# Nanobody substitutions against a Phascolarctobacterium proteasome assembly chaperone 4 family protein

Target sequence: MKSFVLASGELPYMISAYIILCGDDMIIVISGGEKEHVGAVALGSPRPSLENSKNISSNASLLCLLGHKDDILAREAALRLSRKYNKNVVVTVGIHIDRATGDDLKEVEKNFHVILNMIEDMMVAI

Starting nanobody, numbered sequentially along the chain: QVQLQESGGGLVQPGGSLRLSCAASGTDFSLSSLGWYRQAPGKERELVASINKYGNPVYAESVEGRFTISRDNVKNTLYLQMNSLKPEDTAMYYCRDFRTNSWGQGTQVTVSS

Predicted structure:
Amino acid sequence: MKSFVLASGELPYMISAYIILCGDDMIIVISGGEKEHVGAVALGSPRPSLENSKNISSNASLLCLLGHKDDILAREAALRLSRKYNKNVVVTVGIHIDRATGDDLKEVEKNFHVILNMIEDMMVAI
Amino acid sequence: QVQLQESGGGLVQPGGSLRLSCAASGTDFSLSSLGWYRQAPGKERELVASINKYGNPVYAESVEGRFTISRDNVKNTLYLQMNSLKPEDTAMYYCRDFRTNSWGQGTQVTVSS
């Protein structure tokens, strides 16, 4: 299996991704903040769009362990990537910043979205 | 007439270092995402590292921590600093401009004791 690493931002807001290409499917570990962990897991599954069966949509299954934000981010990544690539995509997210403020969360979300853009850039390159 | 020319390859012992360069003419690298690929005999060409136009890199896990991709848009040049080289890094290395889908002719890297 081929695998890739990438990161965005600076501590304490740095978001890292480890990507494994598993046949036609993708497995992605996204982590950030002060301690590595798993806060949520999402499986994105592509399907024909209900509005137009020629377009691809996706569905997500979630397992949430910690923190409301991790499940939202895991779901977003799994849906976006599975729809775009018509692939099953597993995403784990674990991001922890102690006593995070609203500004801390905005910086984390910015870096998370840069990570998704970088994953898409990687897919063009492979 | 986009032309990409790699240089800096050679023979090096395990643990050694090389710096690859890719100079471009007929295109403006500042507009492009760029990448280094390698192909060993009998294997398919694989992505080693890429860098987007904003400077964000992606690395194959096998080279992460050892190789550094960088760009100099003023000199219209892409670089690959290769440290802690291993025999499995032996390959022909190619530069690619993703926007124009242009490739260089390659530079050979050989890691052998």

Binding was never measured, and all structures and effects described here came from computational prediction.

## 1. Candidate Y59W/F98Y

For the Y59W/F98Y variant, the predicted strength of binding shrank sharply. In the parent, binder Tyr59 (CDR2) formed a backbone hydrogen bond with target Val5, and binder Phe98 (CDR3) rested against target Ala125. The variant could not be placed reliably, so the larger indole and the added hydroxyl both remained possible causes.

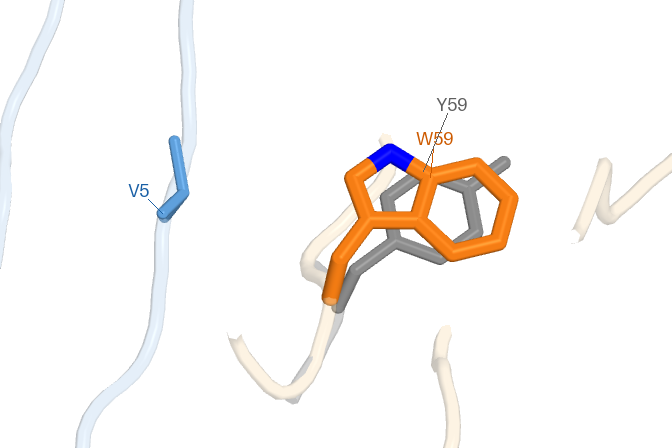
Y59W near target Val5, with the old side chain gray, the new one orange and target residues blue. Dashes in these pictures mark polar contacts in a single prediction; the text counts only contacts that most of the models share.

## 2. Candidate P57L/R96I

Variant P57L/R96I was predicted to be strongly affinity-lowering. Binder Pro57 (CDR2) had only grazed target Leu6 and Met118, and binder Arg96 (CDR3) had grazed target Val124 and Ala125. No dependable complex emerged, and such marginal contacts did not explain why.

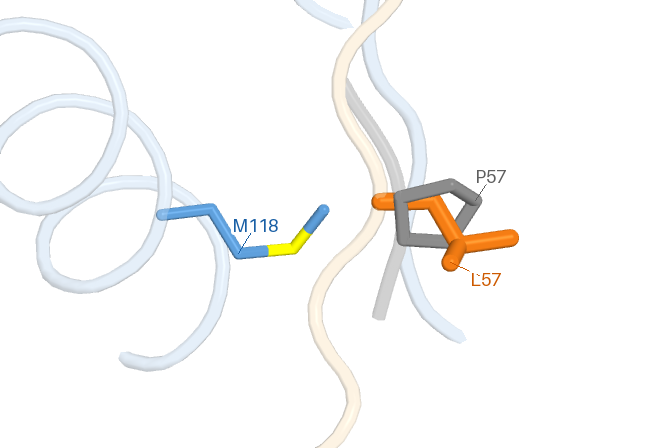
P57L near target Met118, overlaid on the parent's pose.

## 3. Candidate N56Q/Y59L

The N56Q/Y59L pair improved predicted affinity for the target, and this candidate became the parent. Binder Gln56 (CDR2) lay against target Met118, as asparagine had, and binder Leu59 kept the backbone bond to target Val5. An aromatic ring was evidently unnecessary at 59, but the unchanged contacts did not account for the gain.

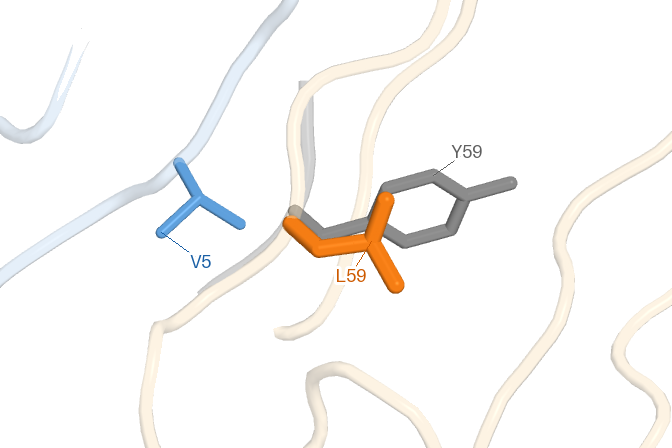
Y59L beside target Val5.

## 4. Candidate V58A

The V58A variant showed essentially unchanged binding in the model and was not retained. Shortening this CDR2 side chain preserved contact with target Leu6 and Met122 but gave up target Phe4. Binder framework Leu47 also lost target Ile126, while binder Asn52 met target Asp121, which may have offset the losses.

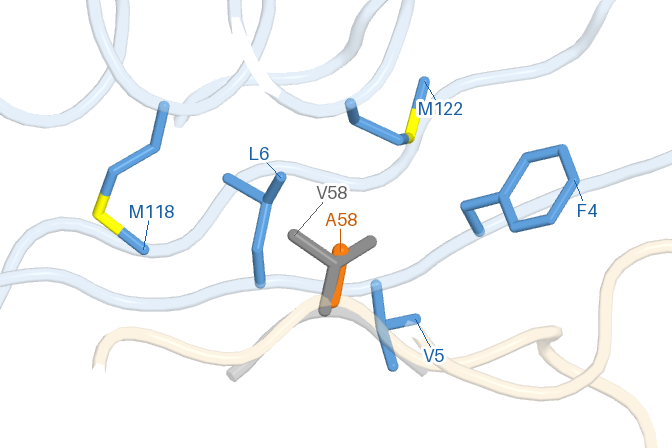
V58A among target Phe4, Leu6, Met118 and Met122.

## 5. Candidate R96F

With R96F, the binder was expected to bind the target less well. Binder Arg96 had skimmed target Val124 and Ala125, whereas Phe96 met target Leu6 and Met118 in a different binding pose. The ring may have drawn the nanobody into a less favorable arrangement, and the parent was kept.

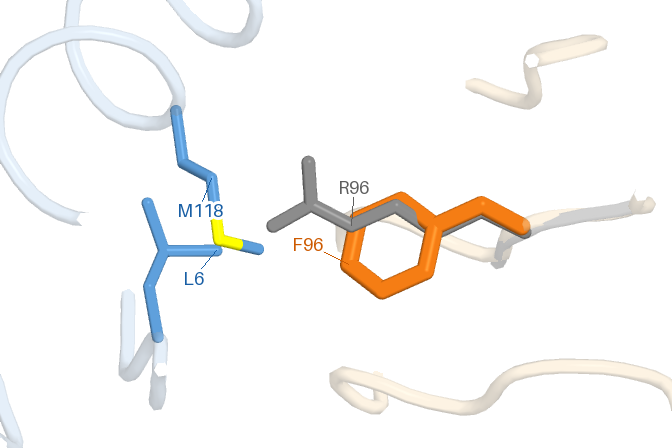
R96F with target Leu6 and Met118, the parent overlaid on the new pose.

## 6. Candidate L34F/V58I

For the L34F/V58I variant, the computed strength of binding grew, and both substitutions were carried forward. Binder residue 34 (CDR1) had no persistent target contact before or after. Binder Ile58 kept valine's contacts with target Phe4, Leu6 and Met122 and also reached Met118, while binder Arg96 gained a hydrogen bond to the backbone of target Ala125. Fuller coverage of the hydrophobic patch between target strand and helix was a plausible cause, although an indirect effect of Phe34 could not be excluded.

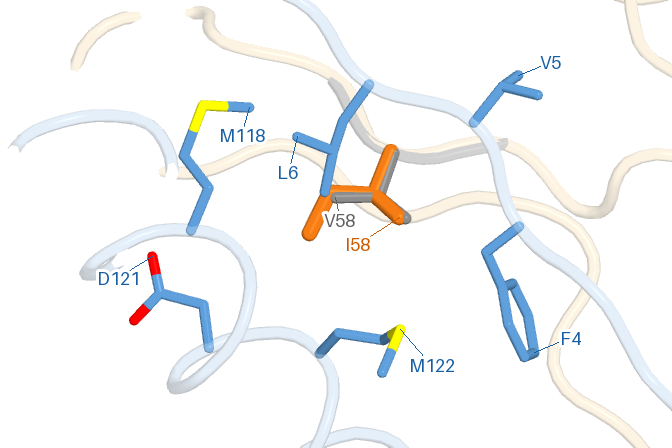
V58I among target Phe4, Leu6, Met118 and Met122.

## 7. Candidate L59H

Variant L59H was modelled as markedly affinity-lowering. Binder His59 maintained the backbone bond to target Val5, and binder framework Glu61 gained contact with that valine, but binder Arg96 lost its bond to target Ala125. The side chain at 59 therefore mattered despite the intact backbone pairing, perhaps because imidazole suited the site less than the more hydrophobic leucine or tyrosine.

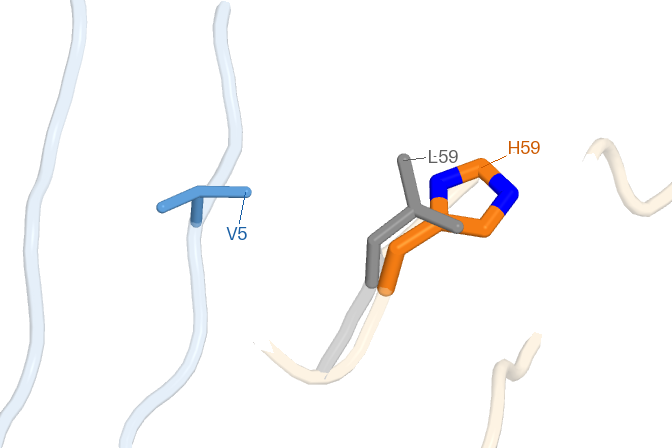
L59H beside target Val5.

## 8. Candidate N52Q

N52Q greatly weakened predicted affinity for the target. Binder Asn52 (CDR2) had sat just within reach of target Asp121, and the glutamine variant gave no trustworthy complex. Because the amide was conserved, the extra methylene may have misplaced it or crowded the loop.

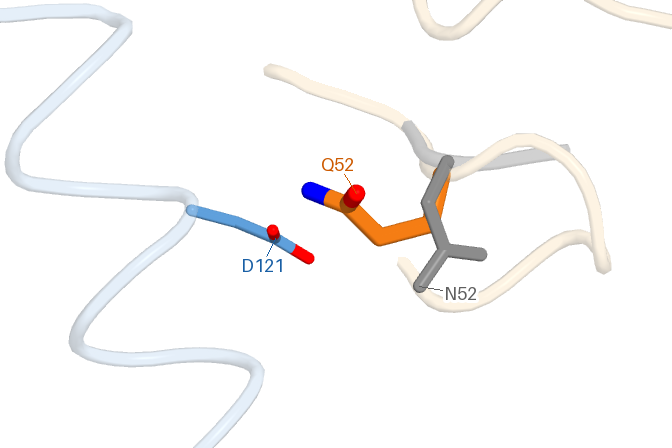
N52Q near target Asp121, overlaid on the parent's pose.

## 9. Candidate Q56N/F98A

The Q56N/F98A variant showed much poorer predicted binding. Binder Asn56 still touched target Met118, but binder Ala98 lost phenylalanine's contact with target Ala125, and the bond from binder Arg96 to Ala125 disappeared. A methyl group was probably too short to cover the end of the target helix, though the reversion at 56 may have contributed.

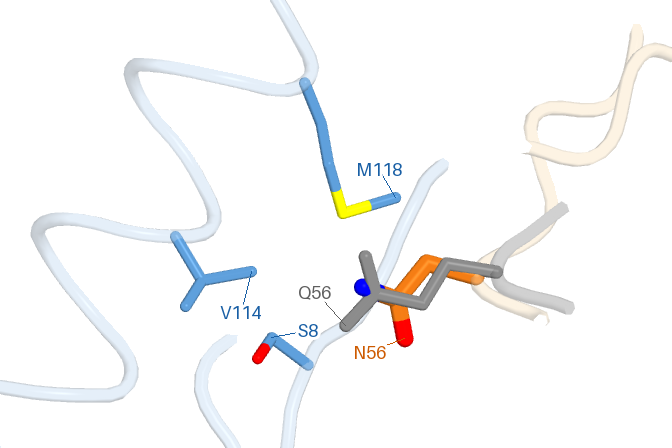
Q56N near target Ser8, Val114 and Met118.

## 10. Candidate I58E/L59F

With I58E and L59F, the binder was expected to bind far worse. Binder Ile58 had covered target Phe4, Leu6, Met118 and Met122, and binder Leu59 had paired with target Val5; the variant had no reliable placement. Burying a carboxylate in that nonpolar patch would be costly, but its effect was not separated from that of Phe59.

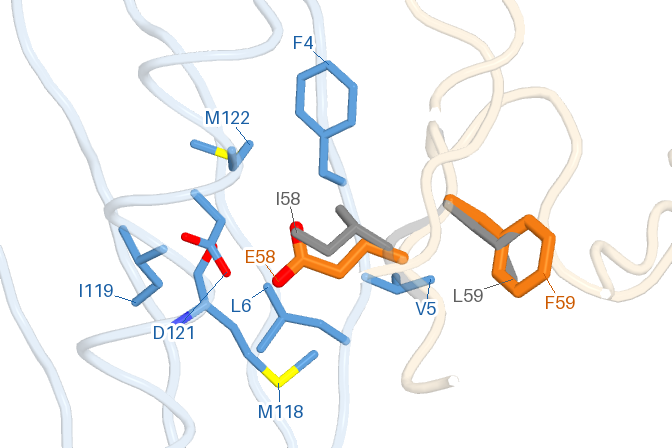
I58E and L59F near target Phe4, Val5, Leu6, Met118 and Met122, overlaid on the parent's pose.

## 11. Candidate Q56E/L59P

For the Q56E/L59P variant, the modelled strength of binding fell steeply, and the complex was left uncertain. Proline lacks an amide hydrogen and restricts the main chain, so it may have disrupted the pairing of binder residue 59 with target Val5. Glu56 also introduced a charge where binder Gln56 had met nonpolar target Met118.

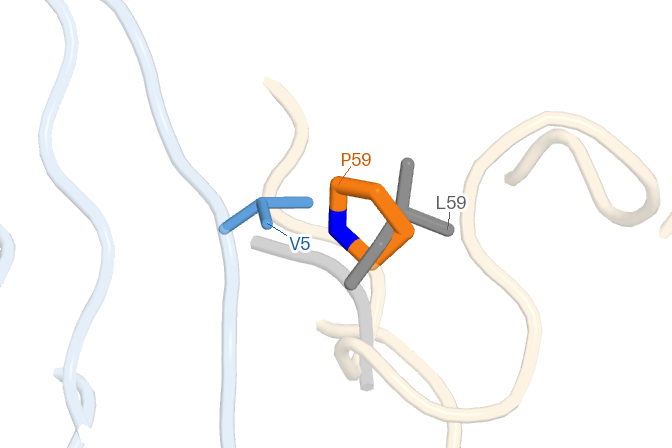
L59P near target Val5, overlaid on the parent's pose.

## 12. Candidate N52W/L59F

Variant N52W/L59F was predicted to be severely affinity-lowering. Neither the light contact of binder residue 52 with target Asp121 nor the bond from binder residue 59 to target Val5 could be assessed, as no credible pose was found. Together with N52Q, this suggested little room at 52, although Phe59 was never tested alone.

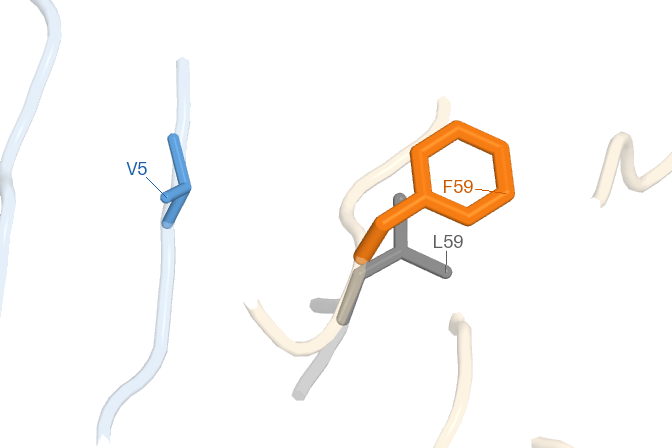
L59F beside target Val5.

## 13. Candidate I58L

I58L substantially weakened computed affinity for the target. Binder Leu58 retained target Phe4, Leu6 and Met122 but no longer reached Met118. That loss seemed an incomplete explanation, since valine and alanine had also lacked the contact in earlier designs. Leucine branches one carbon farther from the backbone than isoleucine, which may have fitted the patch poorly.

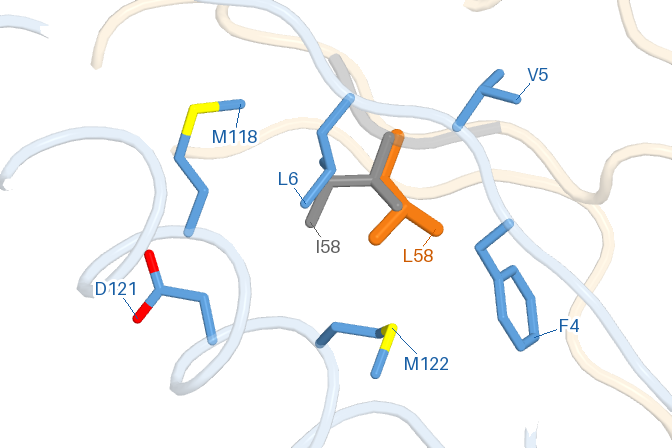
I58L among target Phe4, Leu6, Met118 and Met122.

## 14. Candidate I58R/L59T

The I58R/L59T variant showed far poorer binding in the prediction and could not be positioned with confidence. Binder Arg58 put a long, charged side chain where isoleucine had met target Phe4, Leu6, Met118 and Met122, a likely mismatch. Binder Thr59, small and polar, may also have disturbed the segment paired with target Val5.

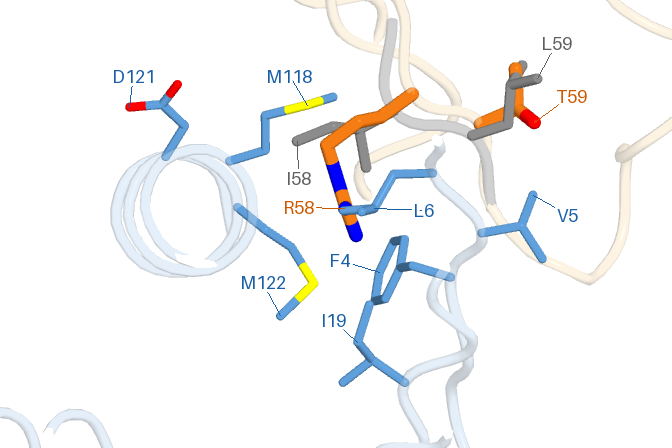
I58R and L59T near target Phe4, Val5, Leu6, Met118 and Met122, overlaid on the parent's pose.

## 15. Candidate F98I

With F98I, the binder was expected to bind the target better, and this candidate became the parent. Binder Ile98 preserved the contact with target Ala125. Elsewhere, binder Ile58 extended to target Asp121 and binder Glu61 met target Val5. A compact aliphatic group may have covered the helix end while letting the rest of the interface sit closer.

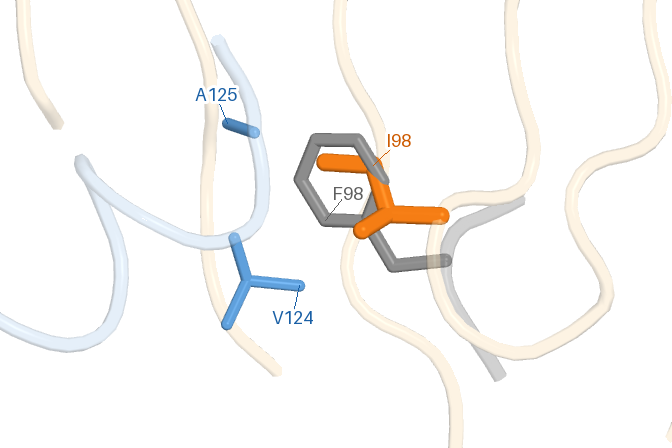
F98I beside target Val124 and Ala125.

## 16. Candidate L59M/R96K

For the L59M/R96K variant, the predicted strength of binding persisted at about the same level, and the parent was kept. Binder Met59 held the backbone bond to target Val5, whereas binder Lys96 lost arginine's bond to target Ala125 and formed no lasting replacement. Binder Leu47 regained target Ile126, and binder Glu61 lost target Val5. The Arg96 bond thus appeared dispensable, at least alongside Met59.

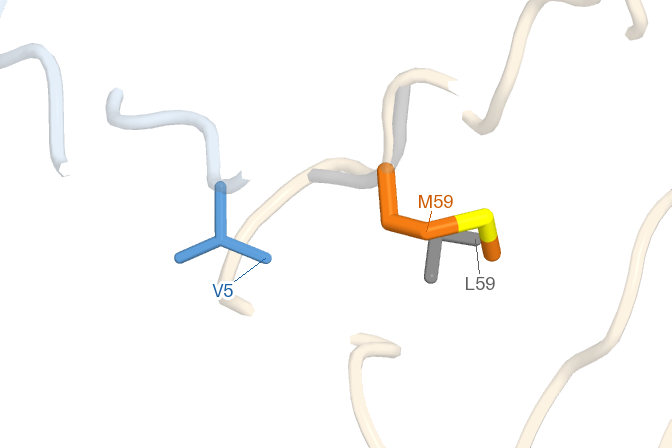
L59M beside target Val5.

## 17. Candidate I58L/I98D

Variant I58L/I98D was computed to be strongly affinity-lowering and yielded no dependable complex. Leucine in place of binder Ile58, on the target patch around Met118 and Met122, had already been unfavorable alone. Binder Asp98 additionally replaced a nonpolar contact at target Ala125 with a charge, a plausible but unisolated penalty.

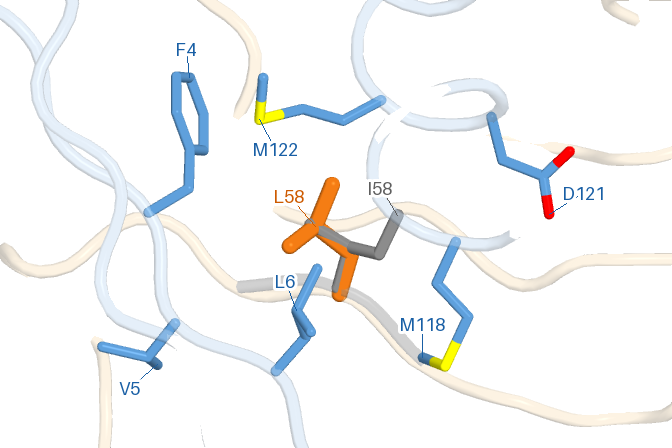
I58L near target Phe4, Leu6, Met118 and Met122, overlaid on the parent's pose.

## Final design and target preferences

The best design was candidate 15, carrying L34F, N56Q, V58I, Y59L and F98I. It had a confidently modelled interface and was predicted to bind far better than the starting nanobody.

Final sequence: QVQLQESGGGLVQPGGSLRLSCAASGTDFSLSSFGWYRQAPGKERELVASINKYGQPILAESVEGRFTISRDNVKNTLYLQMNSLKPEDTAMYYCRDIRTNSWGQGTQVTVSS

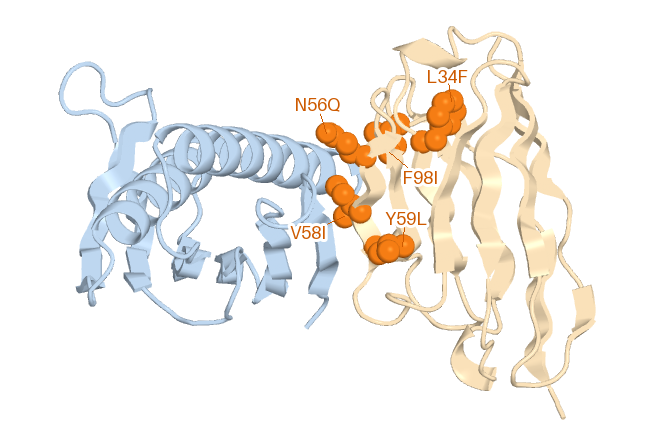
The final complex, with the target pale blue, the binder pale orange and side chains differing from the start as orange spheres.

The predictions favored a binder that paired with the target strand and covered the neighboring helix. Binder Leu59 and Glu61 formed backbone hydrogen bonds with target Val5 and Ser3, respectively. Binder framework residues surrounded this pairing, with Leu47 and Ala60 on target Phe4, Glu64 on target Val5, and Glu61 on target Val5 and Tyr18. Position 59 accepted leucine or methionine, both flexible and nonpolar.

At the center, binder position 58 did best with isoleucine, whose β-branched hydrophobic side chain spanned target Phe4, Leu6, Met118, Asp121 and Met122. Beside it, the neutral amide of binder Gln56 lay against target Met118, and the short binder Asn52 hydrogen-bonded to target Asp121. At the helix end, target Ala125 was best served by a medium-sized hydrophobe, binder Ile98, while its backbone bonded to binder Tyr37 and Arg96.

The predictions argued against glutamine at binder position 52, leucine at 58, histidine at 59 and phenylalanine at 96. Less directly, from paired substitutions, they also disfavored tryptophan at 52, charge at 58, proline at 59, and alanine or aspartate at 98.